Nanobody design against a muconolactone isomerase domain-containing protein

The target is a muconolactone isomerase domain-containing protein from Gammaproteobacteria, possibly a single domain of it: MLYLLDVQIDYNAIGDRMDELMPAEWEQTEAMIRSGKLLGLWRKANAKGVVAVWDMADHVALNEQIRKMPLYPYMSQVEVVPLVPHPRYPEFAQAAAGLRERISEEE

The starting binder is a 116-residue nanobody: EVQLVESGGGLVQAGGSLRLSCAASGSISDVFLEGWYRQAPGKQRVVVASILDLVLTLYSNSVKGRFTISRDNAKNTVYLQMNSLKPEDTAVYYCWLMMESPEKYWGQGTQVTVSS

In silico complex, binder last:
Amino acid sequence: MLYLLDVQIDYNAIGDRMDELMPAEWEQTEAMIRSGKLLGLWRKANAKGVVAVWDMADHVALNEQIRKMPLYPYMSQVEVVPLVPHPRYPEFAQAAAGLRERISEEE
Amino acid sequence: EVQLVESGGGLVQAGGSLRLSCAASGSISDVFLEGWYRQAPGKQRVVVASILDLVLTLYSNSVKGRFTISRDNAKNTVYLQMNSLKPEDTAVYYCWLMMESPEKYWGQGTQVTVSS
Repeated sequence: MLYLLDVQIDYNAIGDRMDELMPAEWEQTEAMIRSGKLLGLWRKANAKGVVAVWDMADHVALNEQIRKMPLYPYMSQVEVVPLVPHPRYPEFAQAAAGLRERISEEE
Repeated sequence: EVQLVESGGGLVQAGGSLRLSCAASGSISDVFLEGWYRQAPGKQRVVVASILDLVLTLYSNSVKGRFTISRDNAKNTVYLQMNSLKPEDTAVYYCWLMMESPEKYWGQGTQVTVSS
């Protein structure tokens, strides 16, 4: 199931833990890339968070993965929009699946 | 390799001002976080001010409204303007840089002493 996540991060509250937590966050992000669960990731232009597209089994798996992220305690807002493929342009959904398969094979 | 060189430390009376500079040189790419830490005698090194992703300025509560971090992109130099200095601001101030490849670099430190 596809989810758009709009995440706001309170980096100021991280404070002295930035040099510990950011590498740990990036390690979890890379694990999600390798498992095909992360389809897109953008840093917001104001640097106050990220936007991501996740492919998760269900809402429980989604919630568990959010809570597993090292930065979870500092996510001041998490908006989740469940997505379906656009019915007129199903080829975009097939292209996204093909991209995910190519990333997994490169590992 | 990245090298960080601080300057601008010294002795100043309470209520005074100092401006610290940190010149970065070497193979600098994709800076995630840059800024200043300080270490008072017998204390742990703590964050003072940072610039995240060249855009977002971050401040510890103890320096908000008194200190201003800024960057000169052409010189690869980060500044810390310190106003209304207090004796409790006495510390060694370290310039710090983290790249997106999580490589971390520290300056040598510059002493700031605020007399009462």

The site on the target comprises helical residues Y11, N12, M18, D19, M22, P23 and W26, strand residue R43, and loop residues G15, D16 and A45 to K48. The nanobody, numbered sequentially along its chain, meets it with all three CDR loops and part of the framework. Every structure and binding outcome here comes from computation, not experiment. Each mutant is made from, and compared with, the incumbent, the best design up to that point.

Mutant 1. Carrying L56T, the binder is predicted to attach less firmly. In the incumbent, this CDR2 leucine rests against the target's A47 and K48. Threonine is shorter and more polar, and may cover that loop less well, but the mutant's placement is too uncertain to give new contacts.

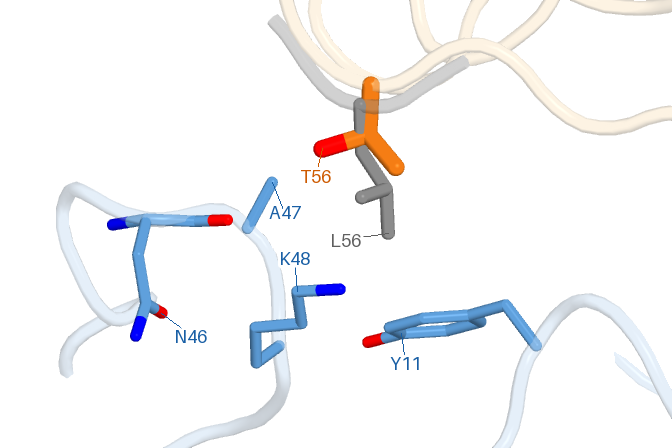
L56T beside target Y11, N46, A47 and K48, with the old side chain gray, the new one orange and target residues blue. Each close-up shows one of several predicted models, with close polar atoms joined by dashes; the text counts only contacts that most of the models share.

Mutant 2. As a result of L56V, much predicted affinity is lost. Again, no reliable arrangement of the complex emerges. Valine is nonpolar, so threonine's hydroxyl cannot be the whole explanation. Both are short and branch next to the backbone, which suggests that meeting target A47 and K48 takes leucine's reach and shape.

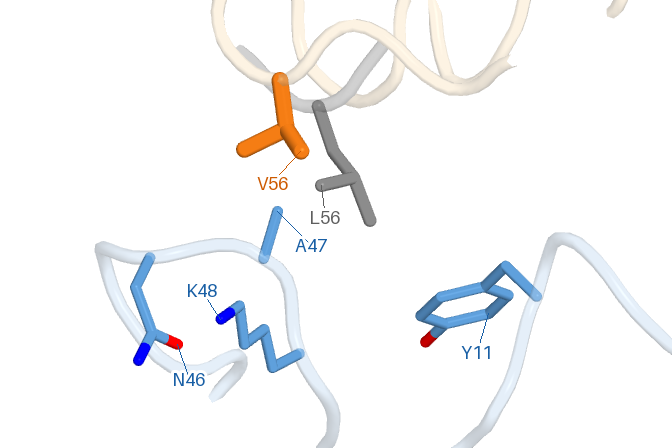
L56V beside target Y11, N46, A47 and K48.

Mutant 3. The D53Y replacement in CDR2 leaves predicted affinity about the same. The aspartate forms a salt bridge with target R43, whereas tyrosine lies against R43 and A47. Elsewhere, binder M98 picks up target P23 and binder F32 loses R43. The added packing may offset the missing charge pair. The incumbent stays.

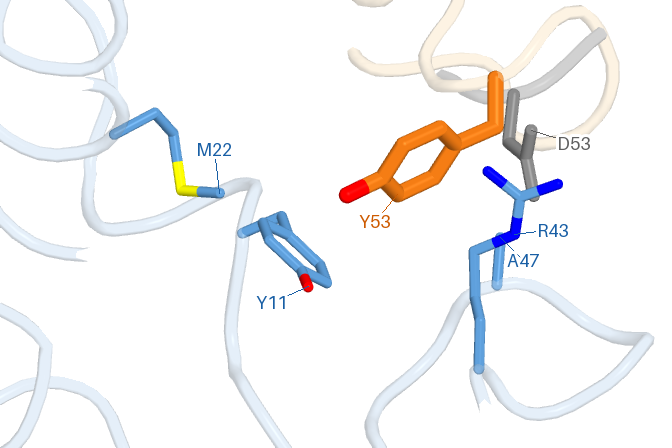
D53Y with target Y11, M22, R43 and A47.

Mutant 4. With F32I, the binder is expected to hold the target far less firmly. This CDR1 phenylalanine packs against target M22, W26 and R43, whose sulfur, indole and guanidinium groups all make good partners for an aromatic ring. Isoleucine probably cannot span them, although the mutant's position on the target is unresolved.

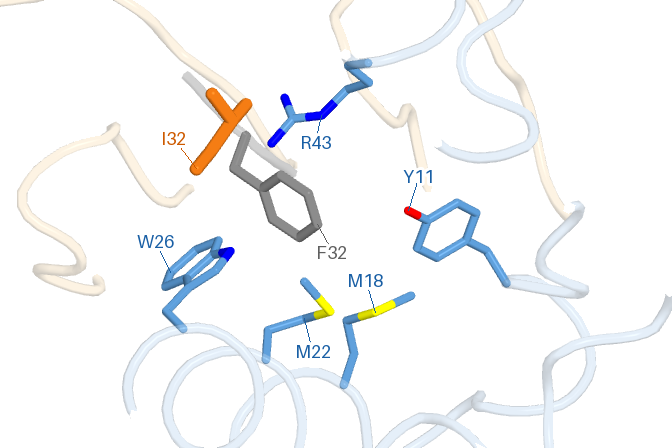
F32I, laid onto the earlier design's pose, with target Y11, M18, M22, W26 and R43.

Mutant 5. Predicted affinity is lost through F32W. Tryptophan keeps an aromatic face and costs less than isoleucine, yet it too yields no dependable model of the complex. The space among target M22, W26 and R43 seems to suit a ring of phenylalanine's size.

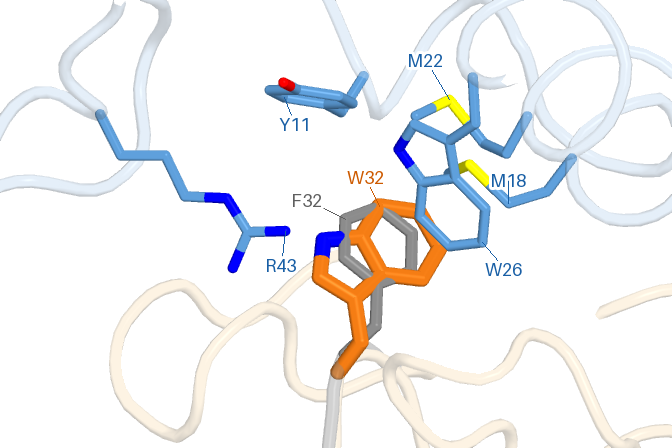
F32W among target Y11, M18, M22, W26 and R43.

Mutant 6. The L56Y replacement decreases the binder's modelled affinity. Where the tyrosine would sit is uncertain. Since a larger residue and two smaller ones all fare worse, the likely requirement at target A47 and K48 is a particular fit, which leucine supplies.

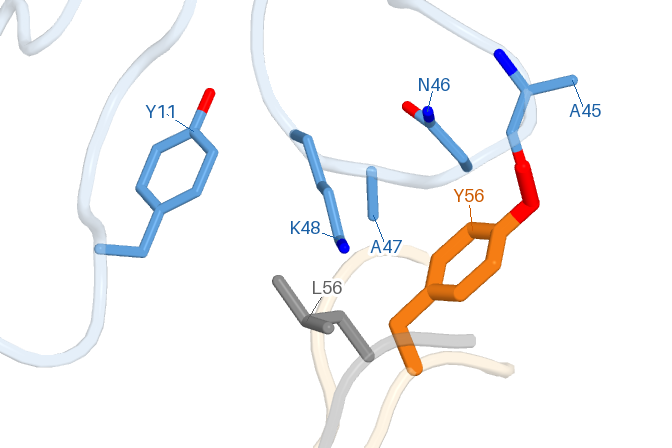
L56Y near target Y11, A45, N46, A47 and K48.

Mutant 7. Carrying E100L in CDR3, the binder is predicted to attach with about equal firmness. The glutamate's salt bridge to target R43 gives way to leucine packing against target W26, and binder F32 loses its contact with R43. As at position 53, nonpolar contact appears to compensate for a charge pair. The incumbent keeps E100.

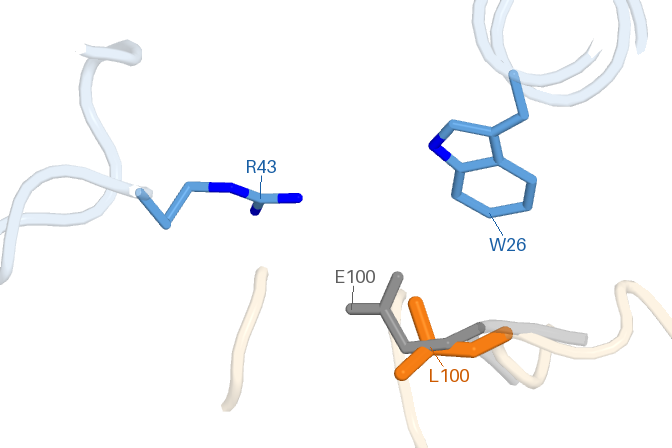
E100L with target W26 and R43.

Mutant 8. As a result of W96H, predicted affinity is gained. The CDR3 tryptophan only leans on target D19, while histidine forms a hydrogen bond to it. A compact polar ring plausibly suits a carboxylate better than a bulky, mostly nonpolar one. This mutant becomes the incumbent.

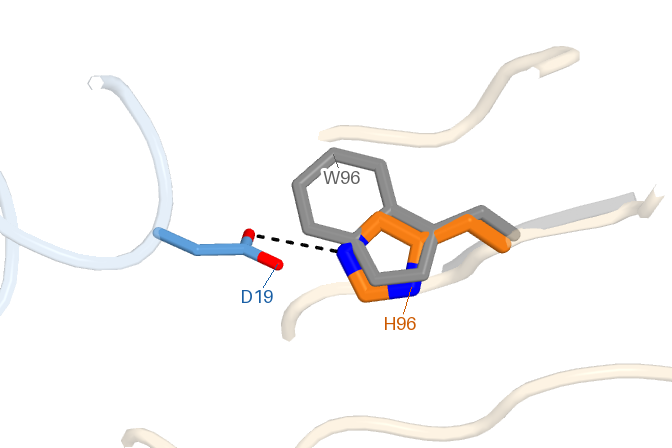
W96H next to target D19.

Mutant 9. The P102G replacement in CDR3 increases computed affinity. Proline packs against target W26, and glycine only grazes it, so direct contact does not account for the gain. A freer backbone may let the loop settle more comfortably. G102 is carried forward with H96.

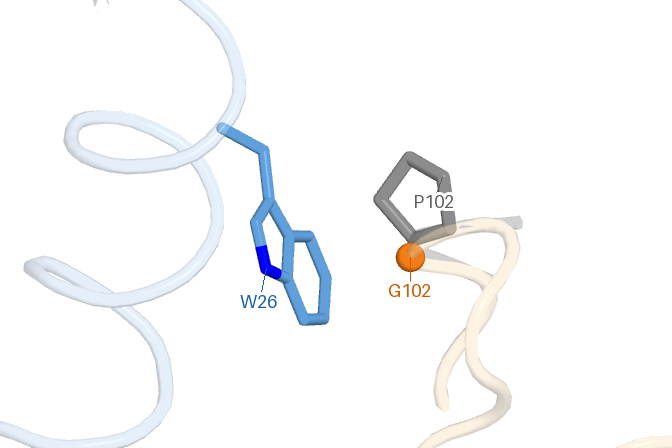
P102G next to target W26.

Mutant 10. With L54G, the binder is expected to attach more firmly. Neither residue keeps a consistent contact with the target, so the contacts offer no explanation. Glycine permits backbone angles that leucine disfavors, which could help CDR2 present its neighbors D53, V55 and L56. G54 joins H96 and G102 in the incumbent.

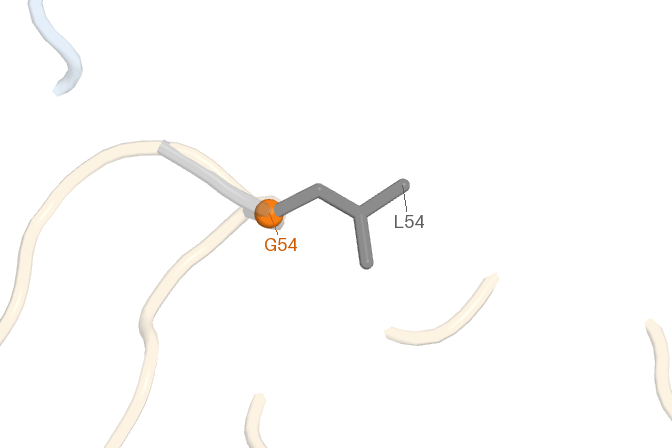
L54G, with no target residue near enough to be drawn.

Mutant 11. Predicted affinity is neither gained nor lost through Y59F. This CDR2 position hydrogen-bonds to target N12 through its backbone, and phenylalanine preserves that bond. The tyrosine hydroxyl thus appears to add little. The incumbent keeps Y59.

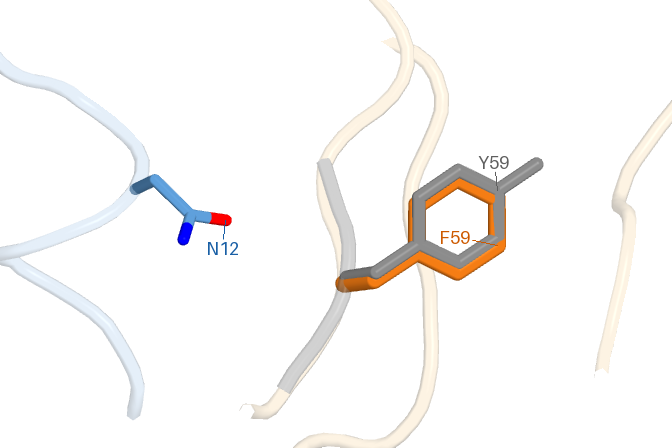
Y59F beside target N12.

Mutant 12. The I28L replacement in CDR1 does not appreciably alter modelled affinity. It exchanges similar nonpolar side chains at a position with no lasting target contact before or after, and is not carried forward.

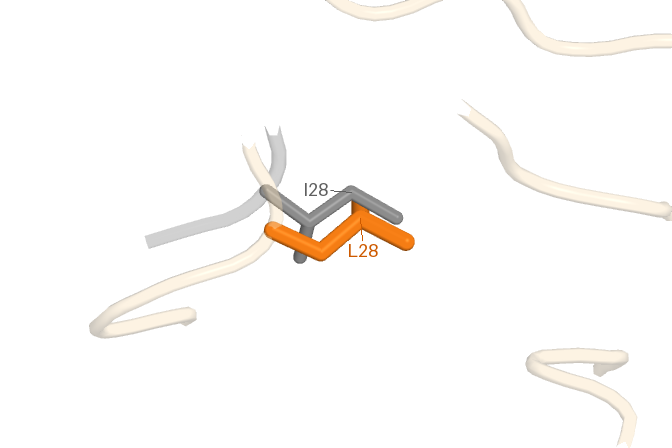
I28L, with no target residue within drawing range.

Mutant 13. Carrying L58F in CDR2, the binder is predicted to attach less firmly. Phenylalanine packs against target Y11 and N12 as leucine does, and binder F32 gains contact with target M18. However, the backbone hydrogen bond from neighboring Y59 to target N12 disappears. The larger ring may push this stretch of the binder out of bonding position.

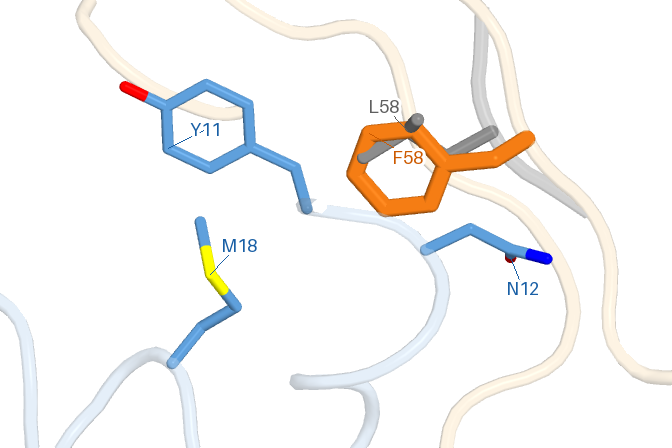
L58F with target Y11, N12 and M18.

Mutant 14. T57P brings no real gain or loss of predicted affinity. Neither threonine nor proline steadily engages the target from this CDR2 position. Binder V55 loses its packing against target N46, which suggests that this contact is a minor one. The incumbent keeps T57.

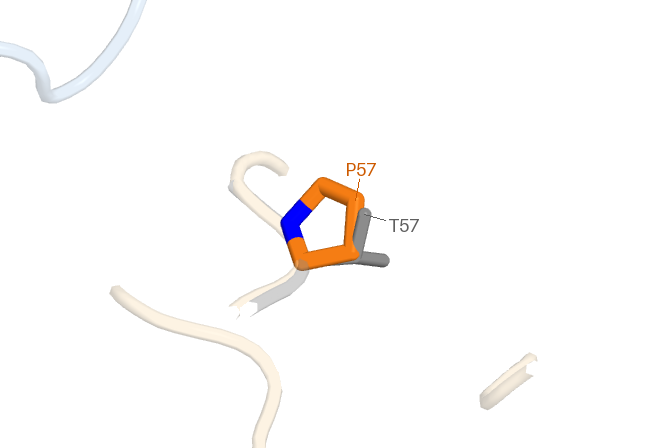
T57P, with no target residue close enough to show.

Mutant 15. The F32Q replacement greatly decreases computed affinity. Glutamine retains target W26 but gives up M22 and R43, and the surrounding interface shifts. Binder D53, V55 and L56 lose their packing against target R43, N46 and A47, respectively. New contacts from binder L52 to target M22, L56 to Y11 and M98 to P23 do not make up the difference. Together with the isoleucine and tryptophan results, this suggests that phenylalanine's fit helps seat the whole binder.

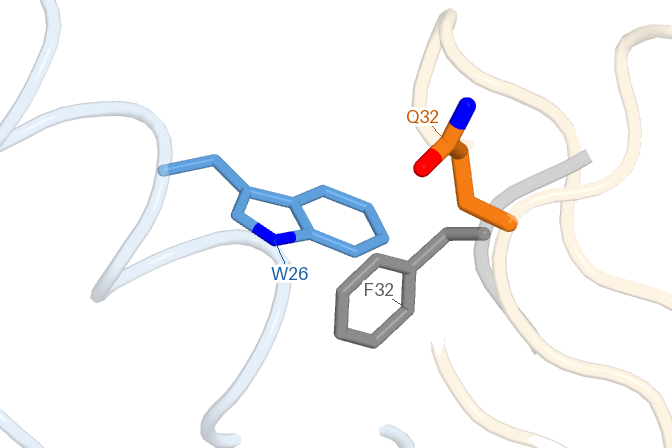
F32Q beside target W26, with the old binder laid onto the new pose.

Mutant 16. With M99N in CDR3, the binder is expected to hold about as firmly as before. Both side chains merely brush target W26, so their difference in polarity probably matters little. Neighboring M98 trades contact with target W26 for P23. The incumbent keeps M99.

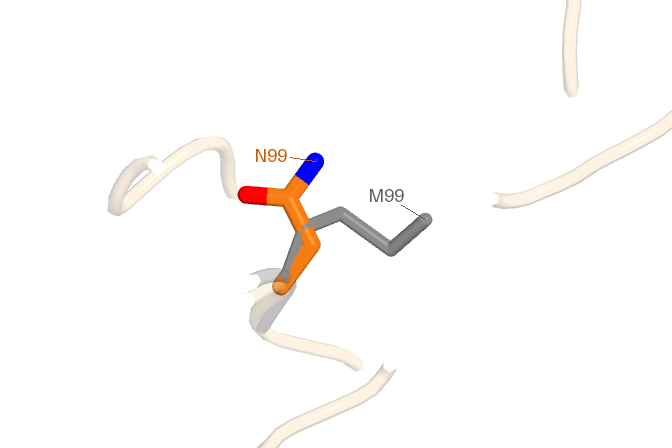
M99N, with no target residue near enough to appear.

Mutant 17. As a result of K104E, a great deal of predicted affinity is lost. The CDR3 lysine packs against target D19 and hydrogen-bonds to its backbone. Glutamate instead puts a negative charge close to that aspartate, and binder H96 also loses its hydrogen bond to D19. Repulsion and the loss of both bonds are the likely causes.

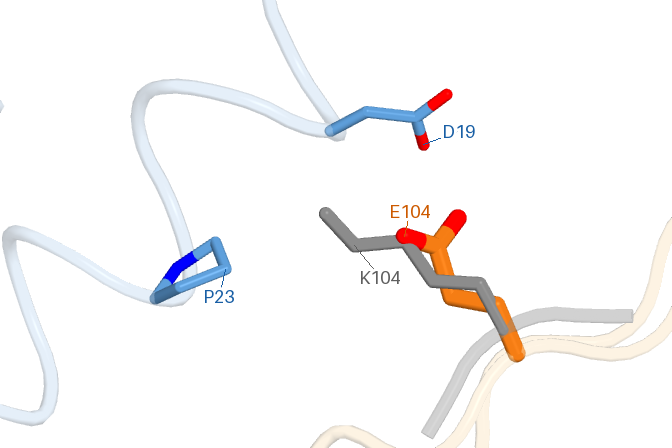
K104E with target D19 and P23.

The best design overall is mutant 10, which combines W96H, P102G and L54G. It is predicted to bind far better than the starting nanobody, and its interface is modelled with confidence: EVQLVESGGGLVQAGGSLRLSCAASGSISDVFLEGWYRQAPGKQRVVVASILDGVLTLYSNSVKGRFTISRDNAKNTVYLQMNSLKPEDTAVYYCHLMMESGEKYWGQGTQVTVSS

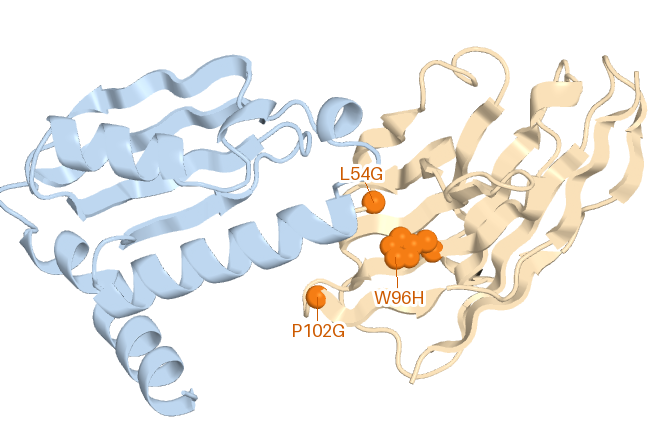
The whole final complex, with the target pale blue, the binder pale orange and side chains that differ from the start as orange spheres.

For this target, the predictions favor close-fitting nonpolar side chains at three binder positions. These are phenylalanine at 32 against target M22, W26 and R43, leucine at 56 against A47 and K48, and leucine at 58 against Y11 and N12. Smaller and larger replacements both fare worse at 32 and 56, as does a larger one at 58. Target D19 is best served by hydrogen-bonding partners, histidine at 96 and lysine at 104, and a negative charge at 104 is to be avoided.

Glycine is favored at binder positions 54 and 102, perhaps for loop geometry. The backbone hydrogen bond from Y59 to target N12 looks worth preserving. The one from binder V47 to target D16 also persists, as does the packing of binder L33, L52 and M98, though these positions are untested. The salt bridges from D53 and E100 to target R43 can each be exchanged for packing at little predicted cost, but removing both is untried. Positions 28, 57, 59 and 99 each tolerate the one replacement tested, with no predicted benefit.